Student: What chemical problem does this site on the yeast (Saccharomycetales) 6-O-methylguanine-DNA methyltransferase pose for a nanobody?

Tutor: Its helices and loops mix aromatic and aliphatic side chains with arginines and glutamates. A binder has to cover greasy surface without leaving nearby charges stranded. Every structure and binding verdict here comes from computation, and none from measurement.

Student: The target sequence is MNLDDEKKAFHYAVYDTVSRIPHGNVTTYGHIAYLIGRPQNSRQVGSSLKHLRYIRERLNQEGAGLGEVPWWRVVNSAGIISPRNFGEFEQATLLRGEGVVVSERHKMDLEQYGWFPDDVE

The starting nanobody is QVKLEESGGGLVQAGRSLRLSCAASEHLSSLLLMGWFRQAPGKERESVAVIEGSGDATSYADSVKGRFTISRDNAKKTLYLQMNSLKPEDTAVYYCAAGSRGTSEFDSWGQGTQVTVSS

In silico complex, binder last:
């Protein structure tokens, strides 16, 4: 396995795992990293989601079969939309459209809306 | 790619109203988000208002809350921005934008329409 194969496997795991977050729920970058067996790589999860369009398209050209990835359902560990990722304004809109209460400071109650399973398969 | 074409810009006196329209080449429900952005001379482009392509959730910049309303007409494939109580600070080129469901960004942009608000 070469380095490019490891990077592709990482991105696929991120997108597949994010796709399992239920409608109306959120999880954190750190929990996605935990679920994919890369608990030290929460920043890389964020970067993967930031570049979703390009990377998902490339993976699908190679047969990954990835559908829509609900990137807006991932927030930081404080339950706050990250200031620079994915457009805070736009992410809040999408979450509110799913019935998630998002404050004017872009914070939500992880106790109420959080999705934190121990594994996804 | 969705094509977007703005209209309705112009010169208007402060305190008056203007309605912008944005015609899209495909059904709005096929898009994740649509929005209006603006760029004043010497400033960076900023979000003004955003609406879901298929739902009714919206968000507004603080500077326009209570004055501007984003809406859409699915049958006409058209996005609107109703701008009331216009101020000289609202002077800018206004852009319509759309984000497709496979992306985390706005990937389609109109050419822009000028709005100039005089004192």
């Amino acid at each position: 396995m070469n380095l490019d194969d490891e990077k592709k496997a990482f991105h696929y795991a991120v997108y597949d795992t994010v796709s399992r977050i239920p409608h109306g729920n959120v999880t954190t970058y750190g929990h996605i990293a935990y679920l994919i067996g890369r608990p030290q790589n929460s920043r890389q999860v964020g970067s993967s989601l930031k570049h979703l369009r390009y990377i998902r398209e490339r993976l699908n050209q190679e047969g990954a079969g990835l559908g829509e990835v609900p990137w807006w359902r991932v927030v930081n560990s404080a339950g706050i939309i990250s200031p620079r990722n994915f457009g805070e304004f736009e992410q809040a809109t999408l979450l509110r459209g799913e019935g998630v209460v998002v404050s004017e400071r872009h914070k939500m109650d992880l106790e109420q809306y959080g999705w934190f399973p121990d594994d996804v398969e | 790619q969705v094509k977007l074409e703005e209209s309705g810009g112009g010169l208007v006196q402060a305190g008056r109203s203007l309605r912008l329209s944005c015609a899209a080449s495909e059904h709005l429900s096929s898009l994740l988000l649509m929005g209006w952005f603006r760029q004043a001379p010497g400033k960076e482009r900023e979000s003004v208002a955003v609406i879901e392509g298929s739902g009714d959730a919206t968000s507004y910049a603080d500077s326009v809350k209570g004055r501007f309303t984003i809406s859409r007409d699915n049958a006409k494939k058209t996005l609107y921005l109703q701008m009331n109580s216009l101020k000289p600070e609202d002077t800018a080129v206004y852009y319509c934008a759309a984000g497709s469901r496979g992306t985390s960004e706005f990937d389609s942009w109109g050419q822009g329409t000028q709005v100039t608000v005089s004192s």

Numbering runs sequentially along each chain, without an antibody scheme. The first round changes the binder with L33Y in CDR1 and T103N in CDR3. What happens?

Tutor: Predicted binding is much weaker. Originally L33 rests against the target's E90 and L94, while T103 touches its R53 and makes a backbone hydrogen bond to its W71. The variant has no reliable pose, so the cause is unclear.

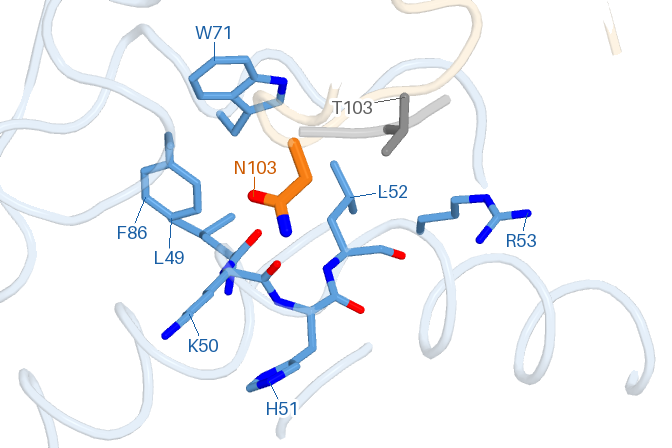
T103N is overlaid on the earlier pose near target R53 and W71, with the old side chain gray, the new one orange and target residues blue. Throughout, dashed lines are the polar contacts of just the one model drawn; the description keeps to bonds found in a majority of the models.

Student: What about L32A in CDR1 with S104K in CDR3?

Tutor: That is a large predicted loss, with no dependable placement. L32 covers the target's W71, W72 and L94, and S104 hydrogen-bonds to the target backbone at L49. Alanine may cover too little, or lysine may be too long for the serine's space.

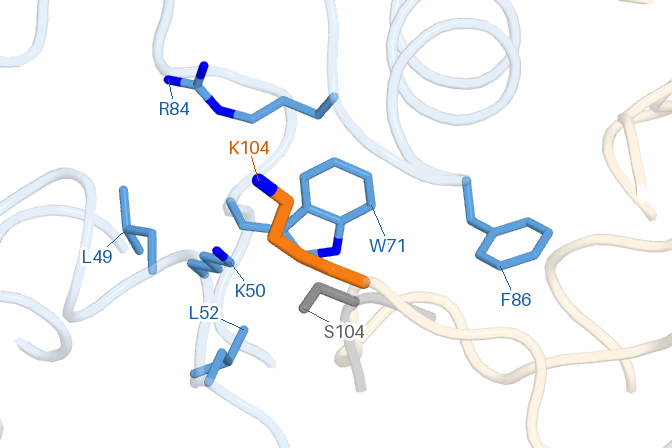
S104K is shown near target L49, K50 and W71.

Student: And L33A with G102Y in CDR3?

Tutor: Predicted binding falls sharply, and the pose changes. A33 meets the target's R53 instead of E90 and L94. G102 grazes target L52, R53 and R56, whereas Y102 only brushes H51. Losing the leucine's bulk may unseat the binder, though neither change is isolated.

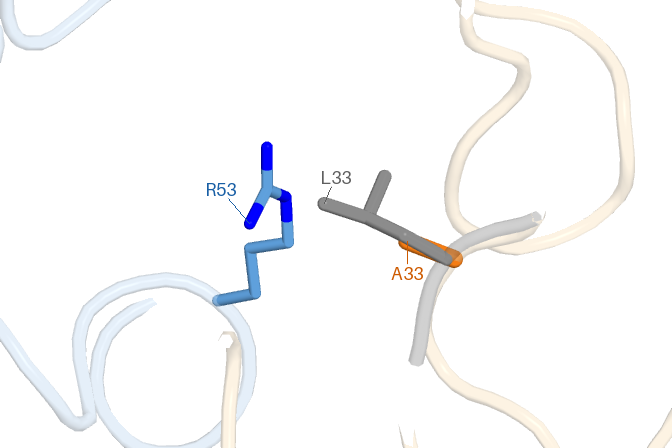
L33A is shown near target R53, with the old binder overlaid on the new pose.

Student: Suppose L33Y comes with V50R in CDR2?

Tutor: Predicted binding is far weaker, and no trustworthy pose emerges. V50 sits against the target's F89, E90 and T93, where a long, charged arginine might fit poorly.

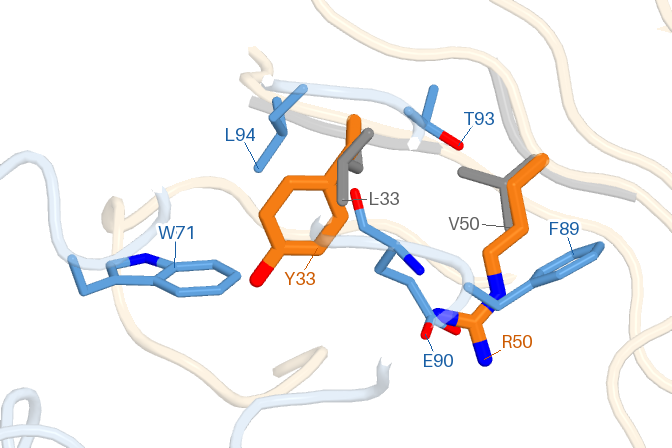
L33Y and V50R are overlaid on the earlier pose near target F89, E90, T93 and L94.

Student: How does L33T fare with S59K in CDR2?

Tutor: It brings a heavy predicted loss and an unresolved pose. S59 touches the target's F89 and hydrogen-bonds to its T93 and R96. Lysine could be repelled by that arginine, and threonine offers less hydrophobic surface than leucine.

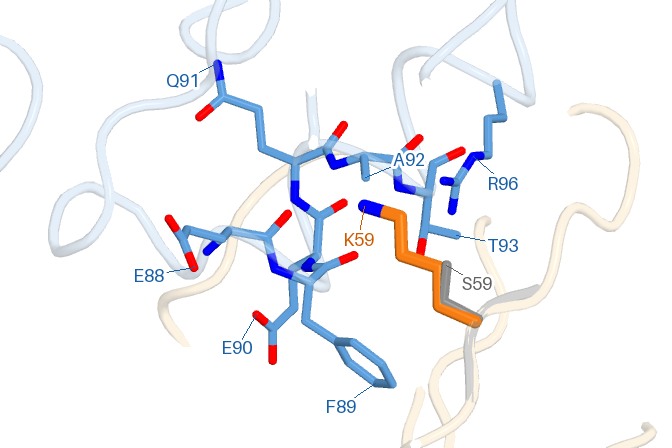
S59K is overlaid on the earlier pose near target F89, T93 and R96.

Student: What follows from L32H with R101D in CDR3?

Tutor: Predicted binding is weaker. H32 keeps the target's W72 and L94 but loses W71. R101's salt bridge to target E68 gives way to one between D101 and target R53, plus a backbone hydrogen bond to R56. Binder S47 and V50 also let go of target E90. The new pairing apparently fails to offset the losses, so the starting design remains the current lead.

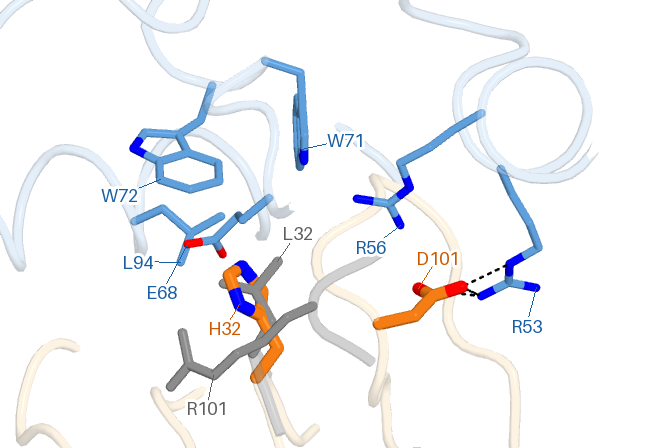
L32H and R101D are shown near target R53, R56, E68, W71 and W72.

Student: What does G102Y do alongside F106Y, also in CDR3?

Tutor: Predicted binding is stronger, and this becomes the current lead. Where glycine hardly reaches the target, Y102 lies against its R56, G67 and E68. Y106 keeps the phenylalanine's contact with target E90, adds a hydrogen bond to it and reaches F86. Tyrosine offers both a ring and a hydroxyl, which plausibly outweighs the hydrogen bonds lost by binder S47 and T103. G102Y also appears in the round with L33A, so its company seems to matter.

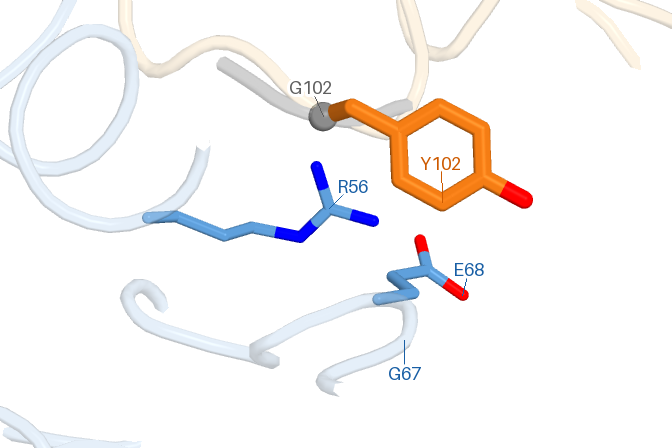
G102Y is shown near target R56, G67 and E68.

Student: From that lead, what about S59M with Y106D?

Tutor: The predicted loss is large, with no credible pose. Methionine cannot reproduce S59's hydrogen bonds to target T93 and R96, and aspartate would put a negative charge beside target E90.

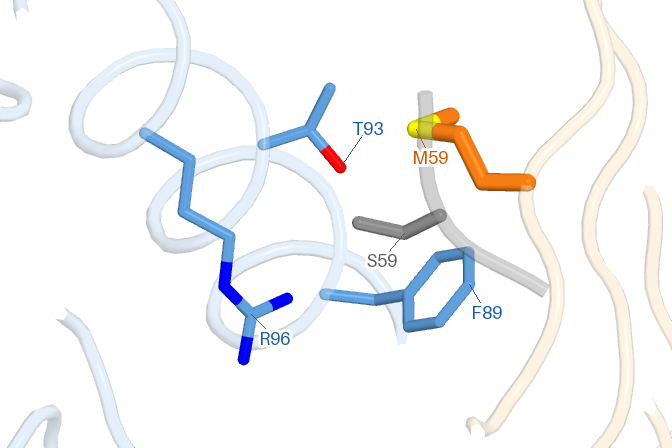
S59M is shown near target F89, T93 and R96.

Student: And S59Y with Y106Q at the same positions?

Tutor: Again predicted binding is much weaker, and the placement is uncertain. Both can form hydrogen bonds, but tyrosine may crowd the serine's spot, and glutamine has no ring to lay against target F86 and E90.

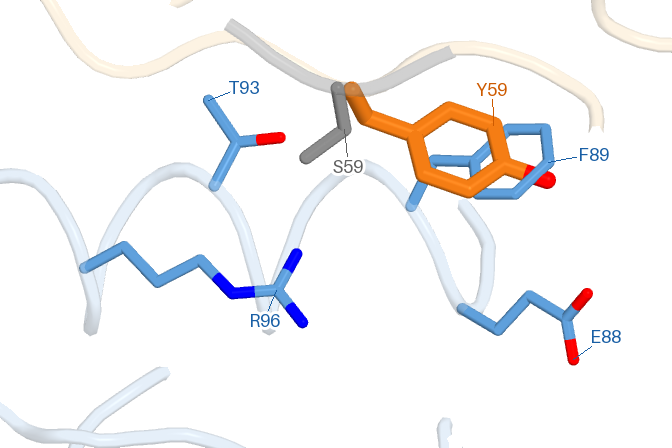
S59Y is overlaid on the earlier pose near target F89, T93 and R96.

Student: What happens with Y102I and S104G?

Tutor: Predicted binding drops steeply, leaving no reliable pose. In the current lead, S104 nestles among the target's L52, W71 and N85 and hydrogen-bonds to N85. Glycine removes the hydroxyl and may loosen the loop, while isoleucine lacks Y102's flat face for target R56 and E68.

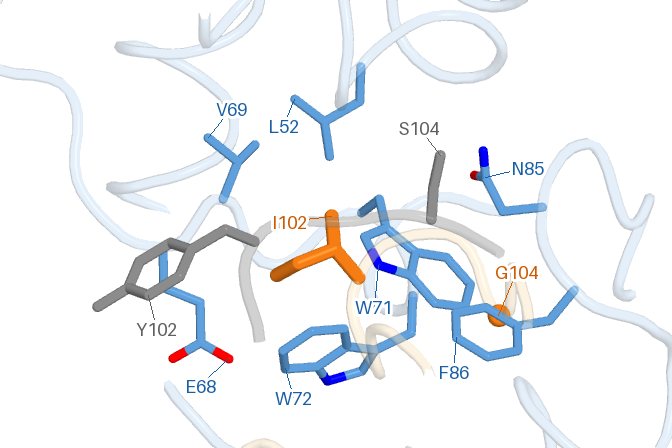
S104G and Y102I are overlaid on the earlier pose near target L52, E68, W71 and N85.

Student: How about G99R and T103S, both in CDR3?

Tutor: They give a predicted gain and join the current lead. G99 scarcely touches the target's F86, but R99 hydrogen-bonds to that residue's backbone and lies against W71 and E90. S103 keeps target R53 and restores the backbone bond to W71. Binder S104 trades target N85 for backbone bonds to L49 and K50. The loop seems better seated, though the credit cannot be divided.

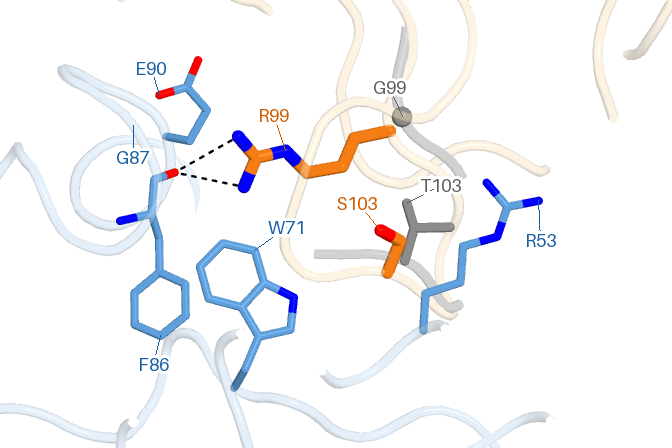
T103S and G99R are shown near target R53, W71, F86 and E90.

Student: What of V50Y with E52Q in CDR2?

Tutor: Predicted binding is far weaker. Y50 keeps the target's F89 and E90 and adds a hydrogen bond to E90, but loses T93. Position 52 is marginal with either residue. Binder S47 and A61 leave target F89, and A57 leaves T93, suggesting that the bulky ring pushes its neighbors away.

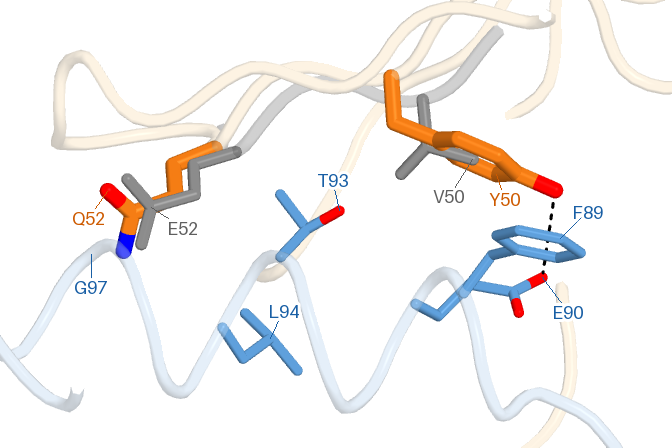
V50Y and E52Q are shown near target F89, E90, T93 and L94.

Student: And L33F with R99I?

Tutor: Predicted binding is stronger, so both changes carry forward. F33 extends the leucine's reach from target E90 and L94 to F89 and T93. I99 retains only E90, giving up the arginine's contacts with target W71 and F86. Broader coverage of the helix may explain the gain, but isoleucine could contribute too. L33Y appears only in losing pairs, so its hydroxyl may be unwelcome, although its partners could be responsible.

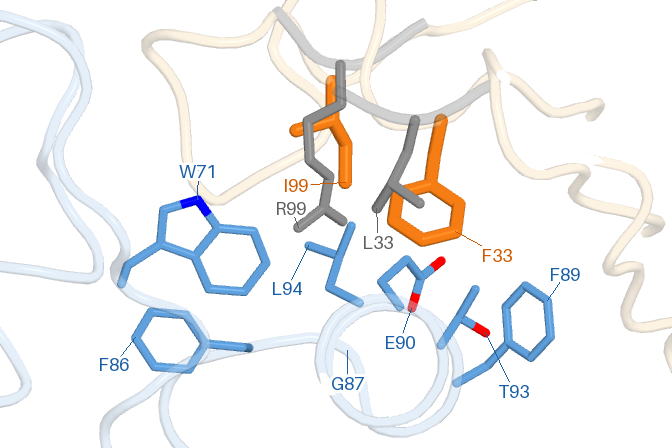
L33F and R99I are shown near target W71, F86, F89, E90, T93 and L94.

Student: What about Y106V with S108R in CDR3?

Tutor: That produces a large predicted loss. Y106 hydrogen-bonds to the target's E90 and S108 to its R53, and neither replacement holds a lasting contact. Valine is short and has no hydroxyl, while arginine would face a like charge.

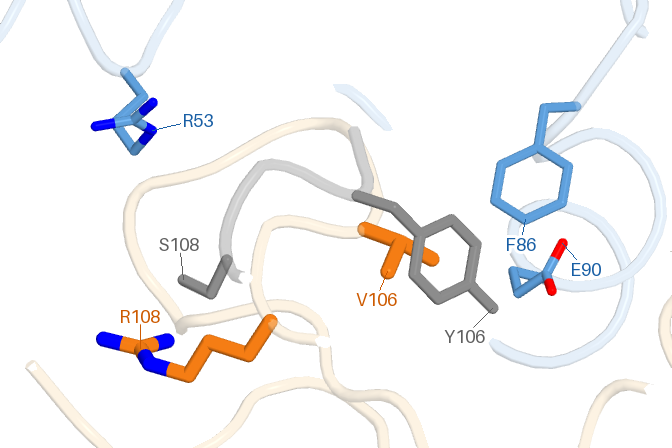
Y106V and S108R are shown near target R53, F86 and E90.

Student: How do S104E and Y106N fare?

Tutor: Predicted binding weakens greatly, with no settled pose. Glutamate may suit the target backbone at L49 and K50 poorly, since carbonyl oxygens need a donor such as serine. Asparagine may fall short of target E90.

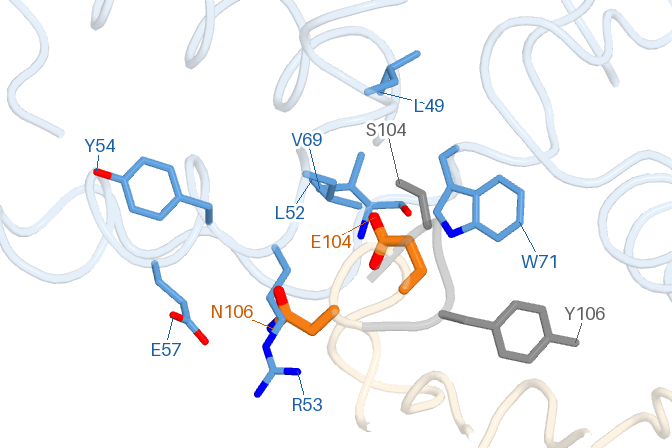
S104E is overlaid on the earlier pose near target L49, L52, R53 and W71.

Student: And L32Q with R101Y?

Tutor: The predicted loss is severe, and the pose is undetermined. Glutamine brings polarity to L32's contact with target W71 and L94, and tyrosine removes the positive charge beside target E68. Either could matter.

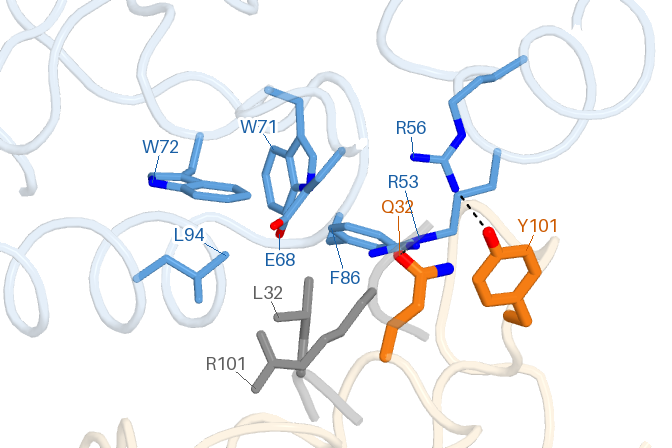
L32Q and R101Y are shown near target E68, W71 and L94.

Student: Which design comes out best overall?

Tutor: The one carrying L33F, G99I, G102Y, T103S and F106Y relative to the start. Its predicted binding is much stronger, and its modelled interface is confident. Its sequence is QVKLEESGGGLVQAGRSLRLSCAASEHLSSLLFMGWFRQAPGKERESVAVIEGSGDATSYADSVKGRFTISRDNAKKTLYLQMNSLKPEDTAVYYCAAISRYSSEYDSWGQGTQVTVSS

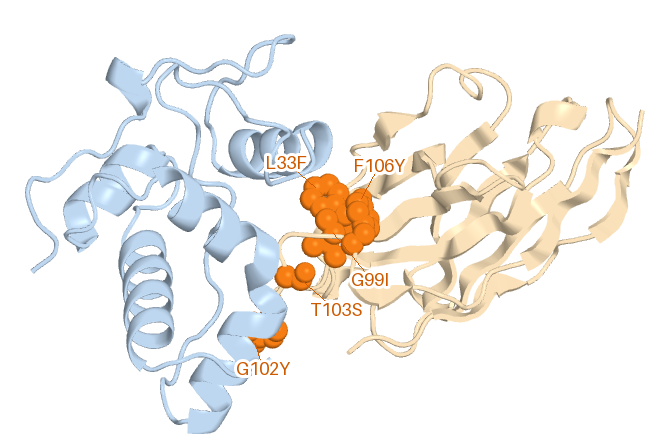
The final complex shows the target in pale blue, the binder in pale orange and the changed side chains as orange spheres.

Student: So what does this target want from a binder?

Tutor: The predictions favor hydrophobic CDR1 side chains, with L32 on the target's W71 and L94 and F33 across its F89, E90, T93 and L94. In CDR2, they favor compact V50 and S59 beside target F89.

In CDR3, they favor Y102 against target R56 and E68, with R101 also beside E68, and I99 and Y106 at target E90. Small serines suit positions 103 and 104, near target W71 and the L49 and K50 backbone. Binder D107 and S108 supply a salt bridge and a hydrogen bond to target R53.

Changes come in pairs, so each preference is an inference. Still, the predictions argue against small or polar residues at binder positions 32 and 33, bulk at 50 and 59, charge or glycine at 104, and giving up the aromatic ring at 106.